# Shaping a nanobody against a bacterial BIG2 domain-containing protein

The target is a bacterial BIG2 domain-containing protein, or possibly one domain of it: MNYQDLGFYYWDVFPKKIKVTRSWWSMSVPLSIRGTPKGELQYETADSSIAWVDWEGRVRLGWRTGATIIMVYDSPSRDSIRYVEIEVIEEYGGGYGEPS

The starting binder is a nanobody (VHH): EVQLVESGGGVVQPGGSLRLSCAASGFTISDVLMYWYRQAAGIERELIASIDPDGGTMYVDSVKGRFTISRDNSENTMYLQMNSLRAEDTGLYYCASYLLPPGTKRRHAPYWGQGTLVTVSS

A model of the two together, with the target as the first chain:
Amino acid sequence: MNYQDLGFYYWDVFPKKIKVTRSWWSMSVPLSIRGTPKGELQYETADSSIAWVDWEGRVRLGWRTGATIIMVYDSPSRDSIRYVEIEVIEEYGGGYGEPS
Amino acid sequence: EVQLVESGGGVVQPGGSLRLSCAASGFTISDVLMYWYRQAAGIERELIASIDPDGGTMYVDSVKGRFTISRDNSENTMYLQMNSLRAEDTGLYYCASYLLPPGTKRRHAPYWGQGTLVTVSS
């Protein structure tokens, strides 16, 4: 038996992956927390020009397309990390062509 | 110290125009994503426009074509030109930023001013 299963609370963050177009620039995506984190959640984004987390804990778009990762910590010690993947793409009109 | 100061609000007739200013100090506005928000009585604040470090602008559909965001980097000031104003544009207008350059490793609380009131009435 894993000794850590006996002494700590499980927690997780959802969704694990977010894929949106730039047309979502004015919207935000809430992150759902399951279980019992140890303390106040902390967020860090690898590239905030693509996406970032506001003070309310919601994912917002930056100004560039691409992919980035949001890291979520359940304590200041950062001993427990969860990841959310974000991909922001251009809205494509090409798939909307007339059939031939 | 970071400060944002809005000005330029007032009372106008429908169809009129106003230009709002957002004077920033304590940071360089061209380095960060800057926003305009508005809040009508009894509803949540609404994000309406943004200008990014590359100079790109975005607008929500309800203001697109009527409002223009711009900035003067030498004055460290952002503007919102509002044309063809409607009664539903009435509200308190805020500028804001989270001061989030790429690769930021910490959350930032949002910075915004006290707002400037726009009243569109007939």
């Amino acid at each position: 038996m894993n000794y850590q299963d006996l002494g700590f609370y499980y927690w997780d963050v959802f969704p694990k992956k977010i894929k949106v177009t730039r047309s979502w620039w004015s919207m935000s995506v809430p992150l759902s927390i399951r279980g019992t984190p140890k303390g106040e959640l902390q967020y860090e984004t690898a590239d905030s020009s693509i996406a970032w987390v506001d003070w309310e804990g919601r994912v917002r778009l930056g100004w560039r397309t691409g992919a980035t990762i949001i890291m979520v910590y359940d304590s200041p010690s950062r001993d427990s990390i969860r990841y959310v993947e974000i991909e922001v793409i251009e809205e494509y009109g090409g798939g909307y062509g007339e059939p031939s | 110290e970071v400060q944002l100061v809005e000005s330029g609000g007032g009372v106008v007739q429908p169809g009129g125009s106003l230009r709002l200013s957002c004077a920033a100090s304590g940071f360089t506005i061209s380095d960060v994503l800057m926003y305009w928000y508005r809040q009508a009585a009894g509803i949540e604040r609404e994000l309406i426009a943004s200008i990014d470090p590359d100079g790109g602008t975005m607008y929500v559909d309800s203001v697109k074509g009527r409002f223009t965001i711009s900035r003067d980097n030498s004055e460290n000031t952002m503007y919102l030109q509002m044309n063809s104003l409607r009664a539903e544009d009435t509200g308190l207008y805020y500028c804001a930023s989270y001061l989030l350059p790429p690769g930021t490793k910490r959350r930032h609380a949002p910075y915004w001013g006290q707002g400037t009131l726009v009243t569109v009435s007939s």

Residues are numbered sequentially along each chain, without an antibody numbering scheme. All structures and outcomes here are predicted computationally, not measured by experiment.

The target site spans strands and loops rich in tryptophan. Its Trp25 meets the binder's framework and CDR2, its Trp63 meets CDR1 and CDR2, and its Trp52 and Trp55 meet CDR3. Each step is compared with the reference, the best design so far, and its changes carry forward only if they improve on it.

## Around the target's tryptophans

The first step combines L33G in CDR1 with S50Y in CDR2 and is disfavored by the calculation. In the reference, binder Leu33 rests on target Gly62 and Trp63, and binder Ser50 on target Trp25. The variant cannot be placed reliably. Glycine may leave a hydrophobic gap, or tyrosine may crowd a space that suits serine.

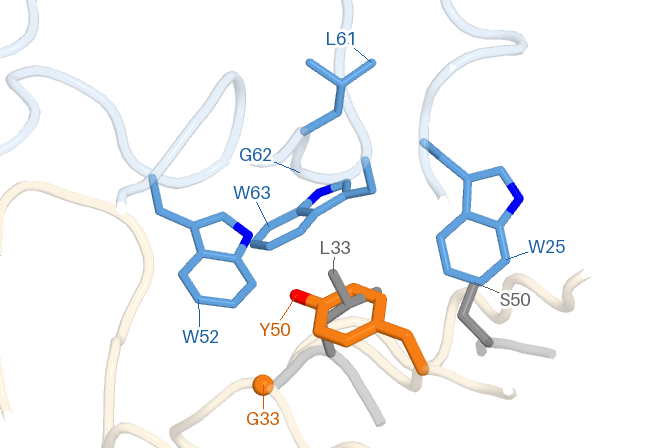
S50Y and L33G near target Trp25, Gly62 and Trp63, with old side chains gray, new ones orange and target residues blue. In every panel, a dashed line is a polar contact in that particular model; the description keeps to bonds found in a majority of the models.

With Y59N in CDR2 and P110T in CDR3, the nanobody is predicted to bind worse. Binder Tyr59 only grazes target Trp25, whereas binder Pro110 lies against target Trp55. Proline fits well on aromatic rings, so its loss is a plausible cause, but the new pose is uncertain.

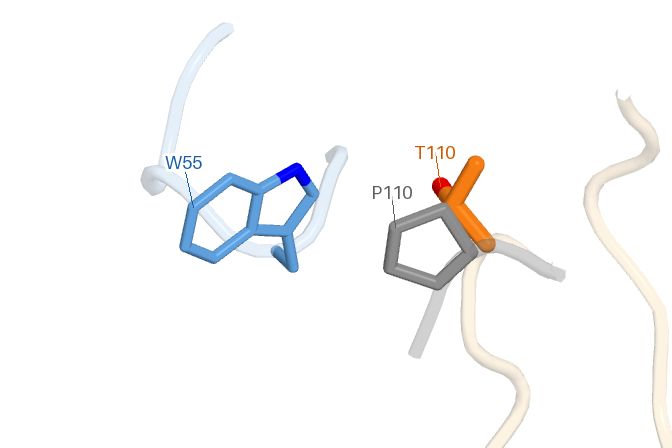
P110T overlaid on the earlier pose, beside target Trp55.

The calculation also disfavors D54L in CDR2 with Y98N in CDR3. Leucine cannot keep binder Asp54's salt bridge to target Arg64, and asparagine lacks the ring that binder Tyr98 sets against target Trp52. No dependable pose emerges, and either loss could matter.

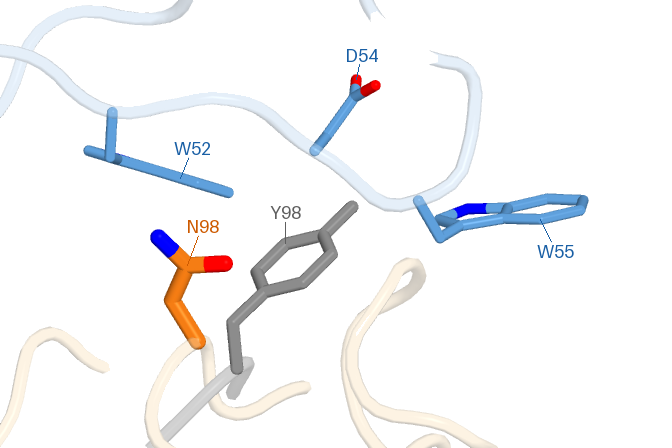
Y98N overlaid on the earlier pose, near target Trp52, Asp54 and Trp55.

D52P alone, in CDR2, leaves predicted binding about the same. Proline contacts target Trp63 as aspartate does, and binder Met58 now reaches that ring too. The binder's negative charge at position 52 appears dispensable.

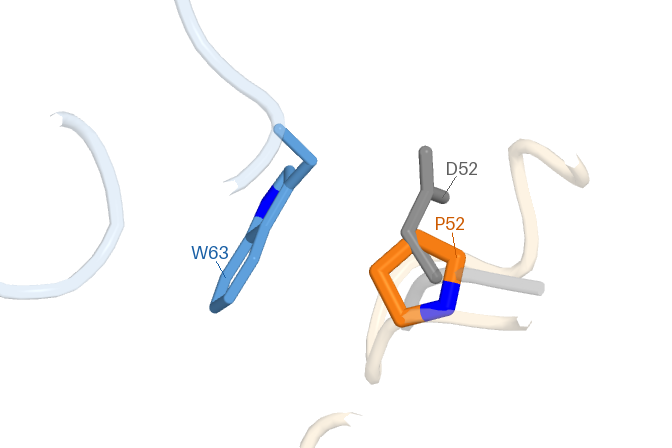
D52P beside target Trp63.

Y59F with Y98V is neither favored nor disfavored. Binder Phe59 still skims target Trp25, and binder Val98 keeps the contact with target Trp52. A backbone hydrogen bond also appears between binder His108 and target Val53. In this setting, a small hydrophobic side chain seems adequate at binder position 98.

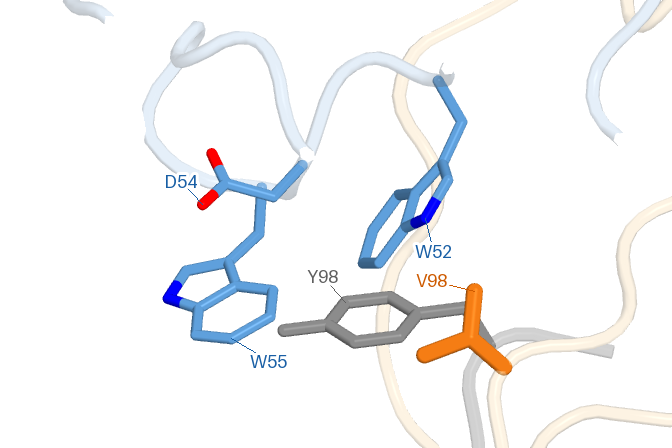
Y98V near target Trp52, Asp54 and Trp55.

Y35W in CDR1 and P102K in CDR3 give a variant predicted to bind worse. Binder Tyr35 only brushes target Trp52 and Leu61, as binder Pro102 does target Ser48. These marginal contacts do not explain the result, and the variant's placement is unresolved.

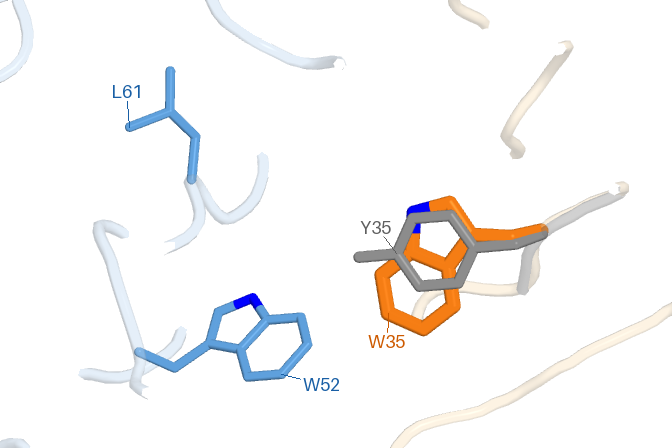
Y35W overlaid on the earlier pose, near target Trp52 and Leu61.

Two CDR3 changes, R107F and P110W, are together disfavored by the calculation. Binder Arg107 lies against target Tyr43 and Trp55 and hydrogen-bonds to the latter's backbone, while binder Pro110 contacts the same tryptophan. The new rings may be too bulky here, though there is no reliable pose to check.

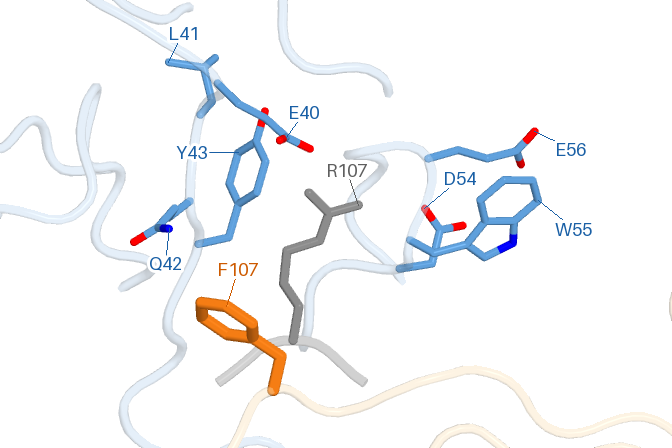
R107F overlaid on the earlier pose, near target Tyr43 and Trp55.

## CDR2 and the strand contacts of CDR3

D52G with the CDR3 change K105R is predicted to bind worse. In the reference, binder Asp52 touches target Trp63 and binder Lys105 touches target Glu44. The variant has no convincing pose. Glycine may sacrifice packing or loosen CDR2, or arginine's broader tip may fit poorly despite keeping the charge.

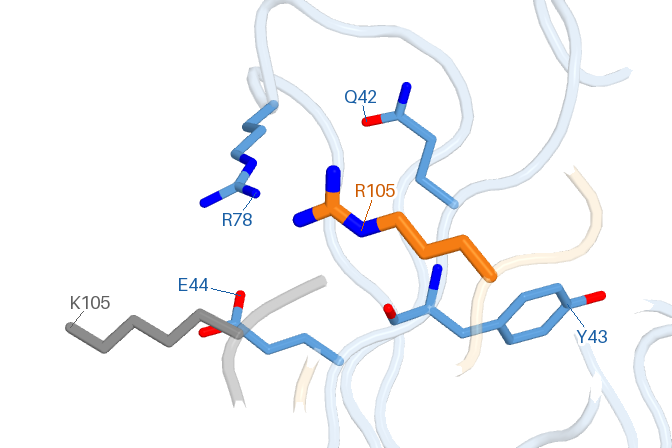
K105R overlaid on the earlier pose, near target Gln42, Tyr43, Glu44 and Arg78.

M58N in CDR2 with K105N is favored by the calculation and becomes the reference. Binder Asn58 retains methionine's contact with target Trp25. Binder Asn105 trades lysine's packing on target Glu44 for a backbone-to-backbone hydrogen bond with target Tyr43, and binder His108 pairs likewise with target Val53. Binder Arg106 gains a salt bridge to target Glu44, though it also approaches the positive target Arg78. Better backbone pairing along CDR3 may explain the gain, but neither change is tested alone.

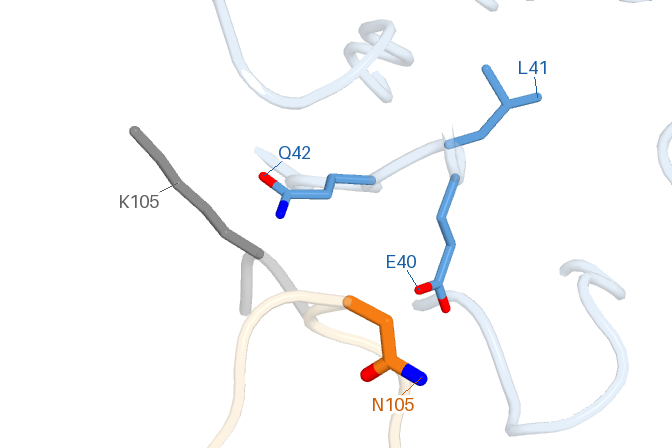
K105N near target Glu40, Leu41 and Gln42, with the old binder overlaid on the new pose.

Adding D52A and the CDR3 change H108Y gives a design predicted to bind better, so both carry forward. Binder Ala52 stays against target Trp63. Binder Tyr108, like histidine, contacts target Trp52 and pairs its backbone with target Val53 and Trp55. Binder Tyr98 gains contact with target Asp54, while the binder's own Asp54 loses its salt bridge to target Arg64. A nonpolar methyl and a larger ring may suit the neighboring tryptophans, although their contributions cannot be separated.

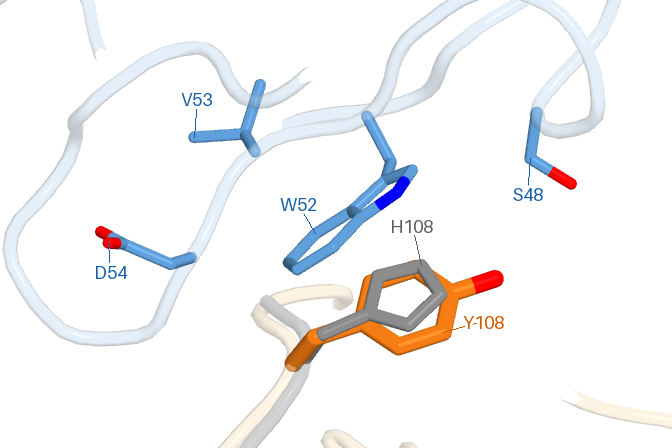
H108Y near target Trp52, Val53 and Asp54.

## CDR3 around target Tyr43, Trp52 and Trp55

Y98M with R107I is strongly disfavored by the calculation. By now, binder Tyr98 contacts target Trp52, Asp54 and Arg60, with a hydrogen bond to that arginine. Binder Arg107 lies along target Tyr43, Asp54 and Trp55 and hydrogen-bonds to the backbone of target Leu41 and Trp55. The nonpolar replacements are poorly suited to such bonding, and the variant cannot be positioned with confidence.

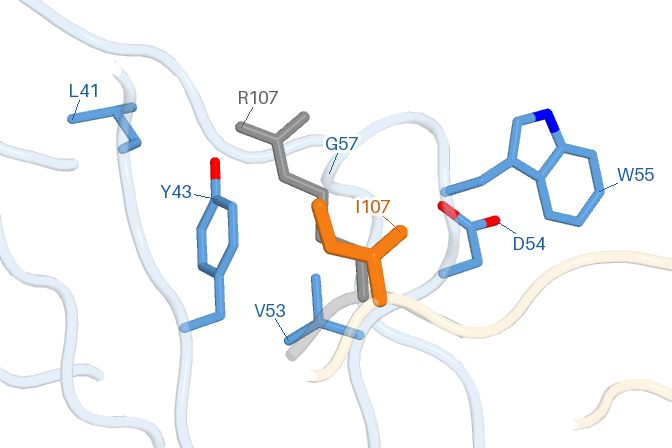
R107I near target Leu41, Tyr43, Asp54 and Trp55.

Y98W and R107Y, at the same positions, yield a nanobody predicted to bind far worse. Binder Trp98 keeps tyrosine's packing partners and adds target Trp55, but lacks the hydrogen bond to target Arg60. Binder Tyr107 retains only packing on target Trp55. Farther away, binder Leu47, Ser50 and Asn58 lose contacts with target Trp25 or Ser26, and binder Leu47 and Asn58 meet target Trp24. The larger rings may disturb how the whole nanobody sits.

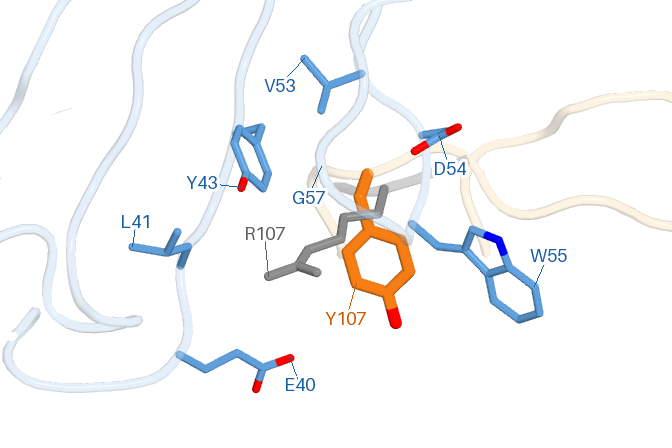
R107Y near target Leu41, Tyr43 and Trp55.

The calculation heavily disfavors Y98I with R106Y. Isoleucine cannot reproduce binder Tyr98's broad ring or its hydrogen bond to target Arg60. Replacing binder Arg106, which rests on target Tyr43, removes a like charge near target Arg78, but any benefit is apparently outweighed. The new contacts are too uncertain to describe.

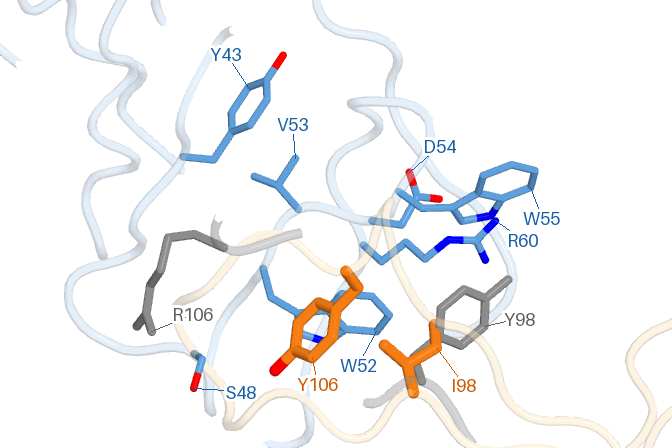
R106Y and Y98I overlaid on the earlier pose, near target Tyr43, Trp52 and Arg60.

R107G alone is favored by the calculation and joins the reference. Glycine gives up arginine's hydrogen bonds and only skims target Tyr43, Val53, Asp54 and Trp55. Meanwhile, binder Arg106 leaves the vicinity of target Arg78 and settles against target Glu40 in a salt bridge. Glycine's small size or flexibility may permit this rearrangement. Even a side chain with many contacts can be worth removing.

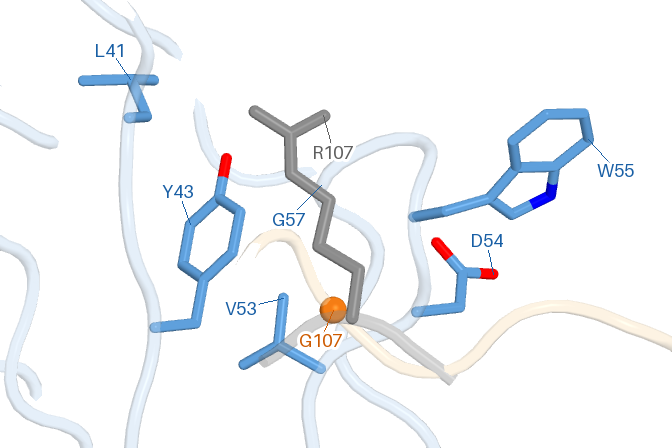
R107G near target Tyr43, Val53, Asp54 and Trp55.

R106F makes little difference to predicted binding, so arginine stays. Binder Phe106 loses the salt bridge but still lies against target Glu40 and also reaches target Gln42. The added packing may offset the lost charge pair.

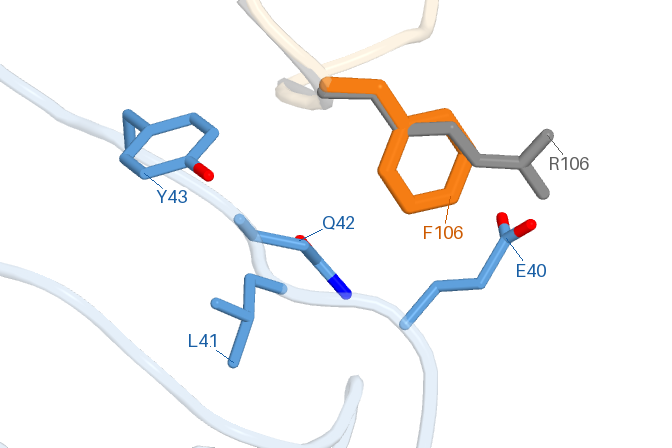
R106F near target Glu40 and Gln42.

With R106I and P110M, the design is predicted to bind far worse. Binder Ile106 touches target Glu40 without a salt bridge, and binder Met110 finds no stable contact to replace proline's with target Trp55. The pose shifts, again trading contacts at target Trp25 and Ser26 for Trp24. Since the salt bridge is dispensable with phenylalanine, losing proline is the likelier cause, though it is not isolated.

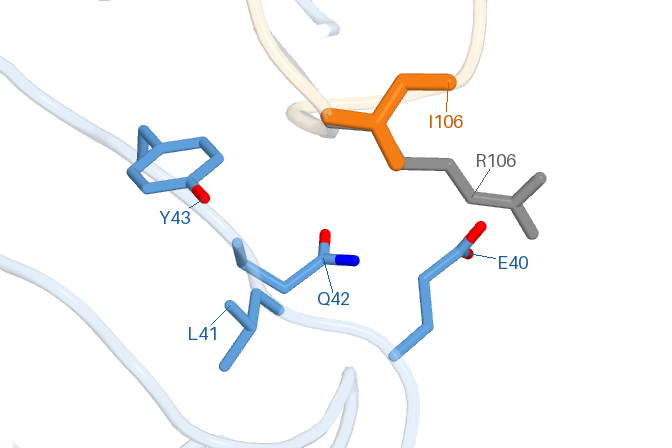
R106I near target Glu40, Gln42 and Tyr43.

Y108F with A109Y is favored by the calculation, and both are kept. Binder Phe108 preserves the packing on target Trp52 and the backbone bonds to target Val53 and Trp55, so these do not need the hydroxyl. Binder Tyr109 contacts target Trp55 as alanine does. Its ring may cover more surface, but the unchanged partners do not reveal which change helps.

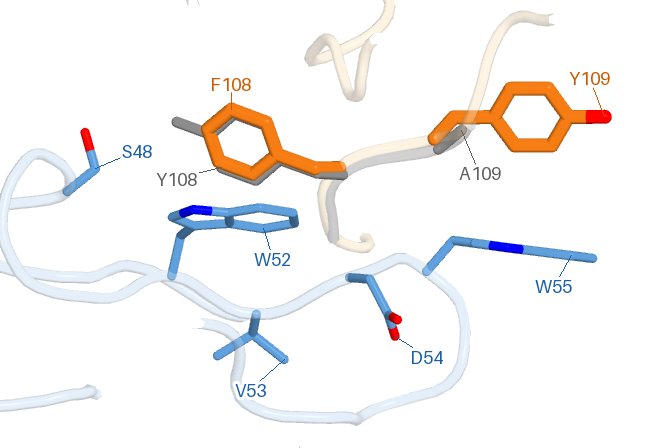
Y108F and A109Y near target Trp52, Val53 and Trp55.

## The interface as a whole

The best design carries D52A, M58N, K105N, R107G, H108F and A109Y, and is predicted to bind far better than the start, with a confidently modelled interface.

Its sequence is: EVQLVESGGGVVQPGGSLRLSCAASGFTISDVLMYWYRQAAGIERELIASIAPDGGTNYVDSVKGRFTISRDNSENTMYLQMNSLRAEDTGLYYCASYLLPPGTNRGFYPYWGQGTLVTVSS

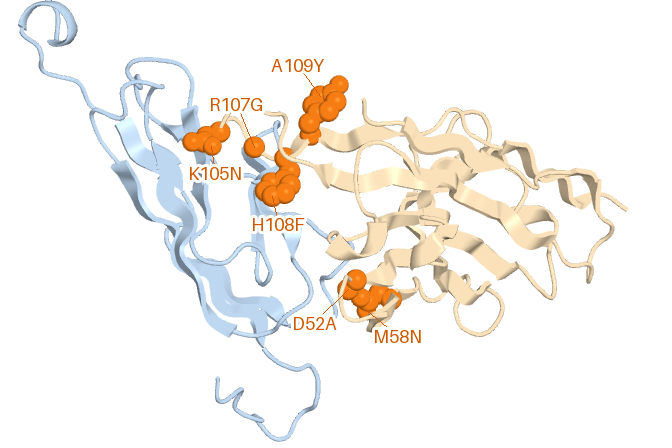
The final complex, with the target pale blue, the binder pale orange and side chains that differ from the start as orange spheres.

The predictions favor a binder that covers the target's tryptophans and pairs its CDR3 backbone with the target's strands. Binder Leu47, Ser50, Asn58 and Val60 surround target Trp25, while the nonpolar binder Leu33, Ala52 and Pro53 cover target Trp63.

In CDR3, the favored combination has tyrosine at 98 to span target Trp52 and Arg60, asparagine at 105 to hydrogen-bond with target Tyr43 and Glu44, and glycine at 107. Aromatic residues at binder 108 and 109, followed by Pro110, cover target Trp52 and Trp55. Binder position 106 accepts arginine or phenylalanine against target Glu40.

The warnings all come from paired changes and are therefore less certain. The predictions argue against stripping binder positions 33 or 52 to glycine, placing bulky hydrophobic residues at 107, replacing Pro110, or giving up Tyr98 once it hydrogen-bonds to target Arg60.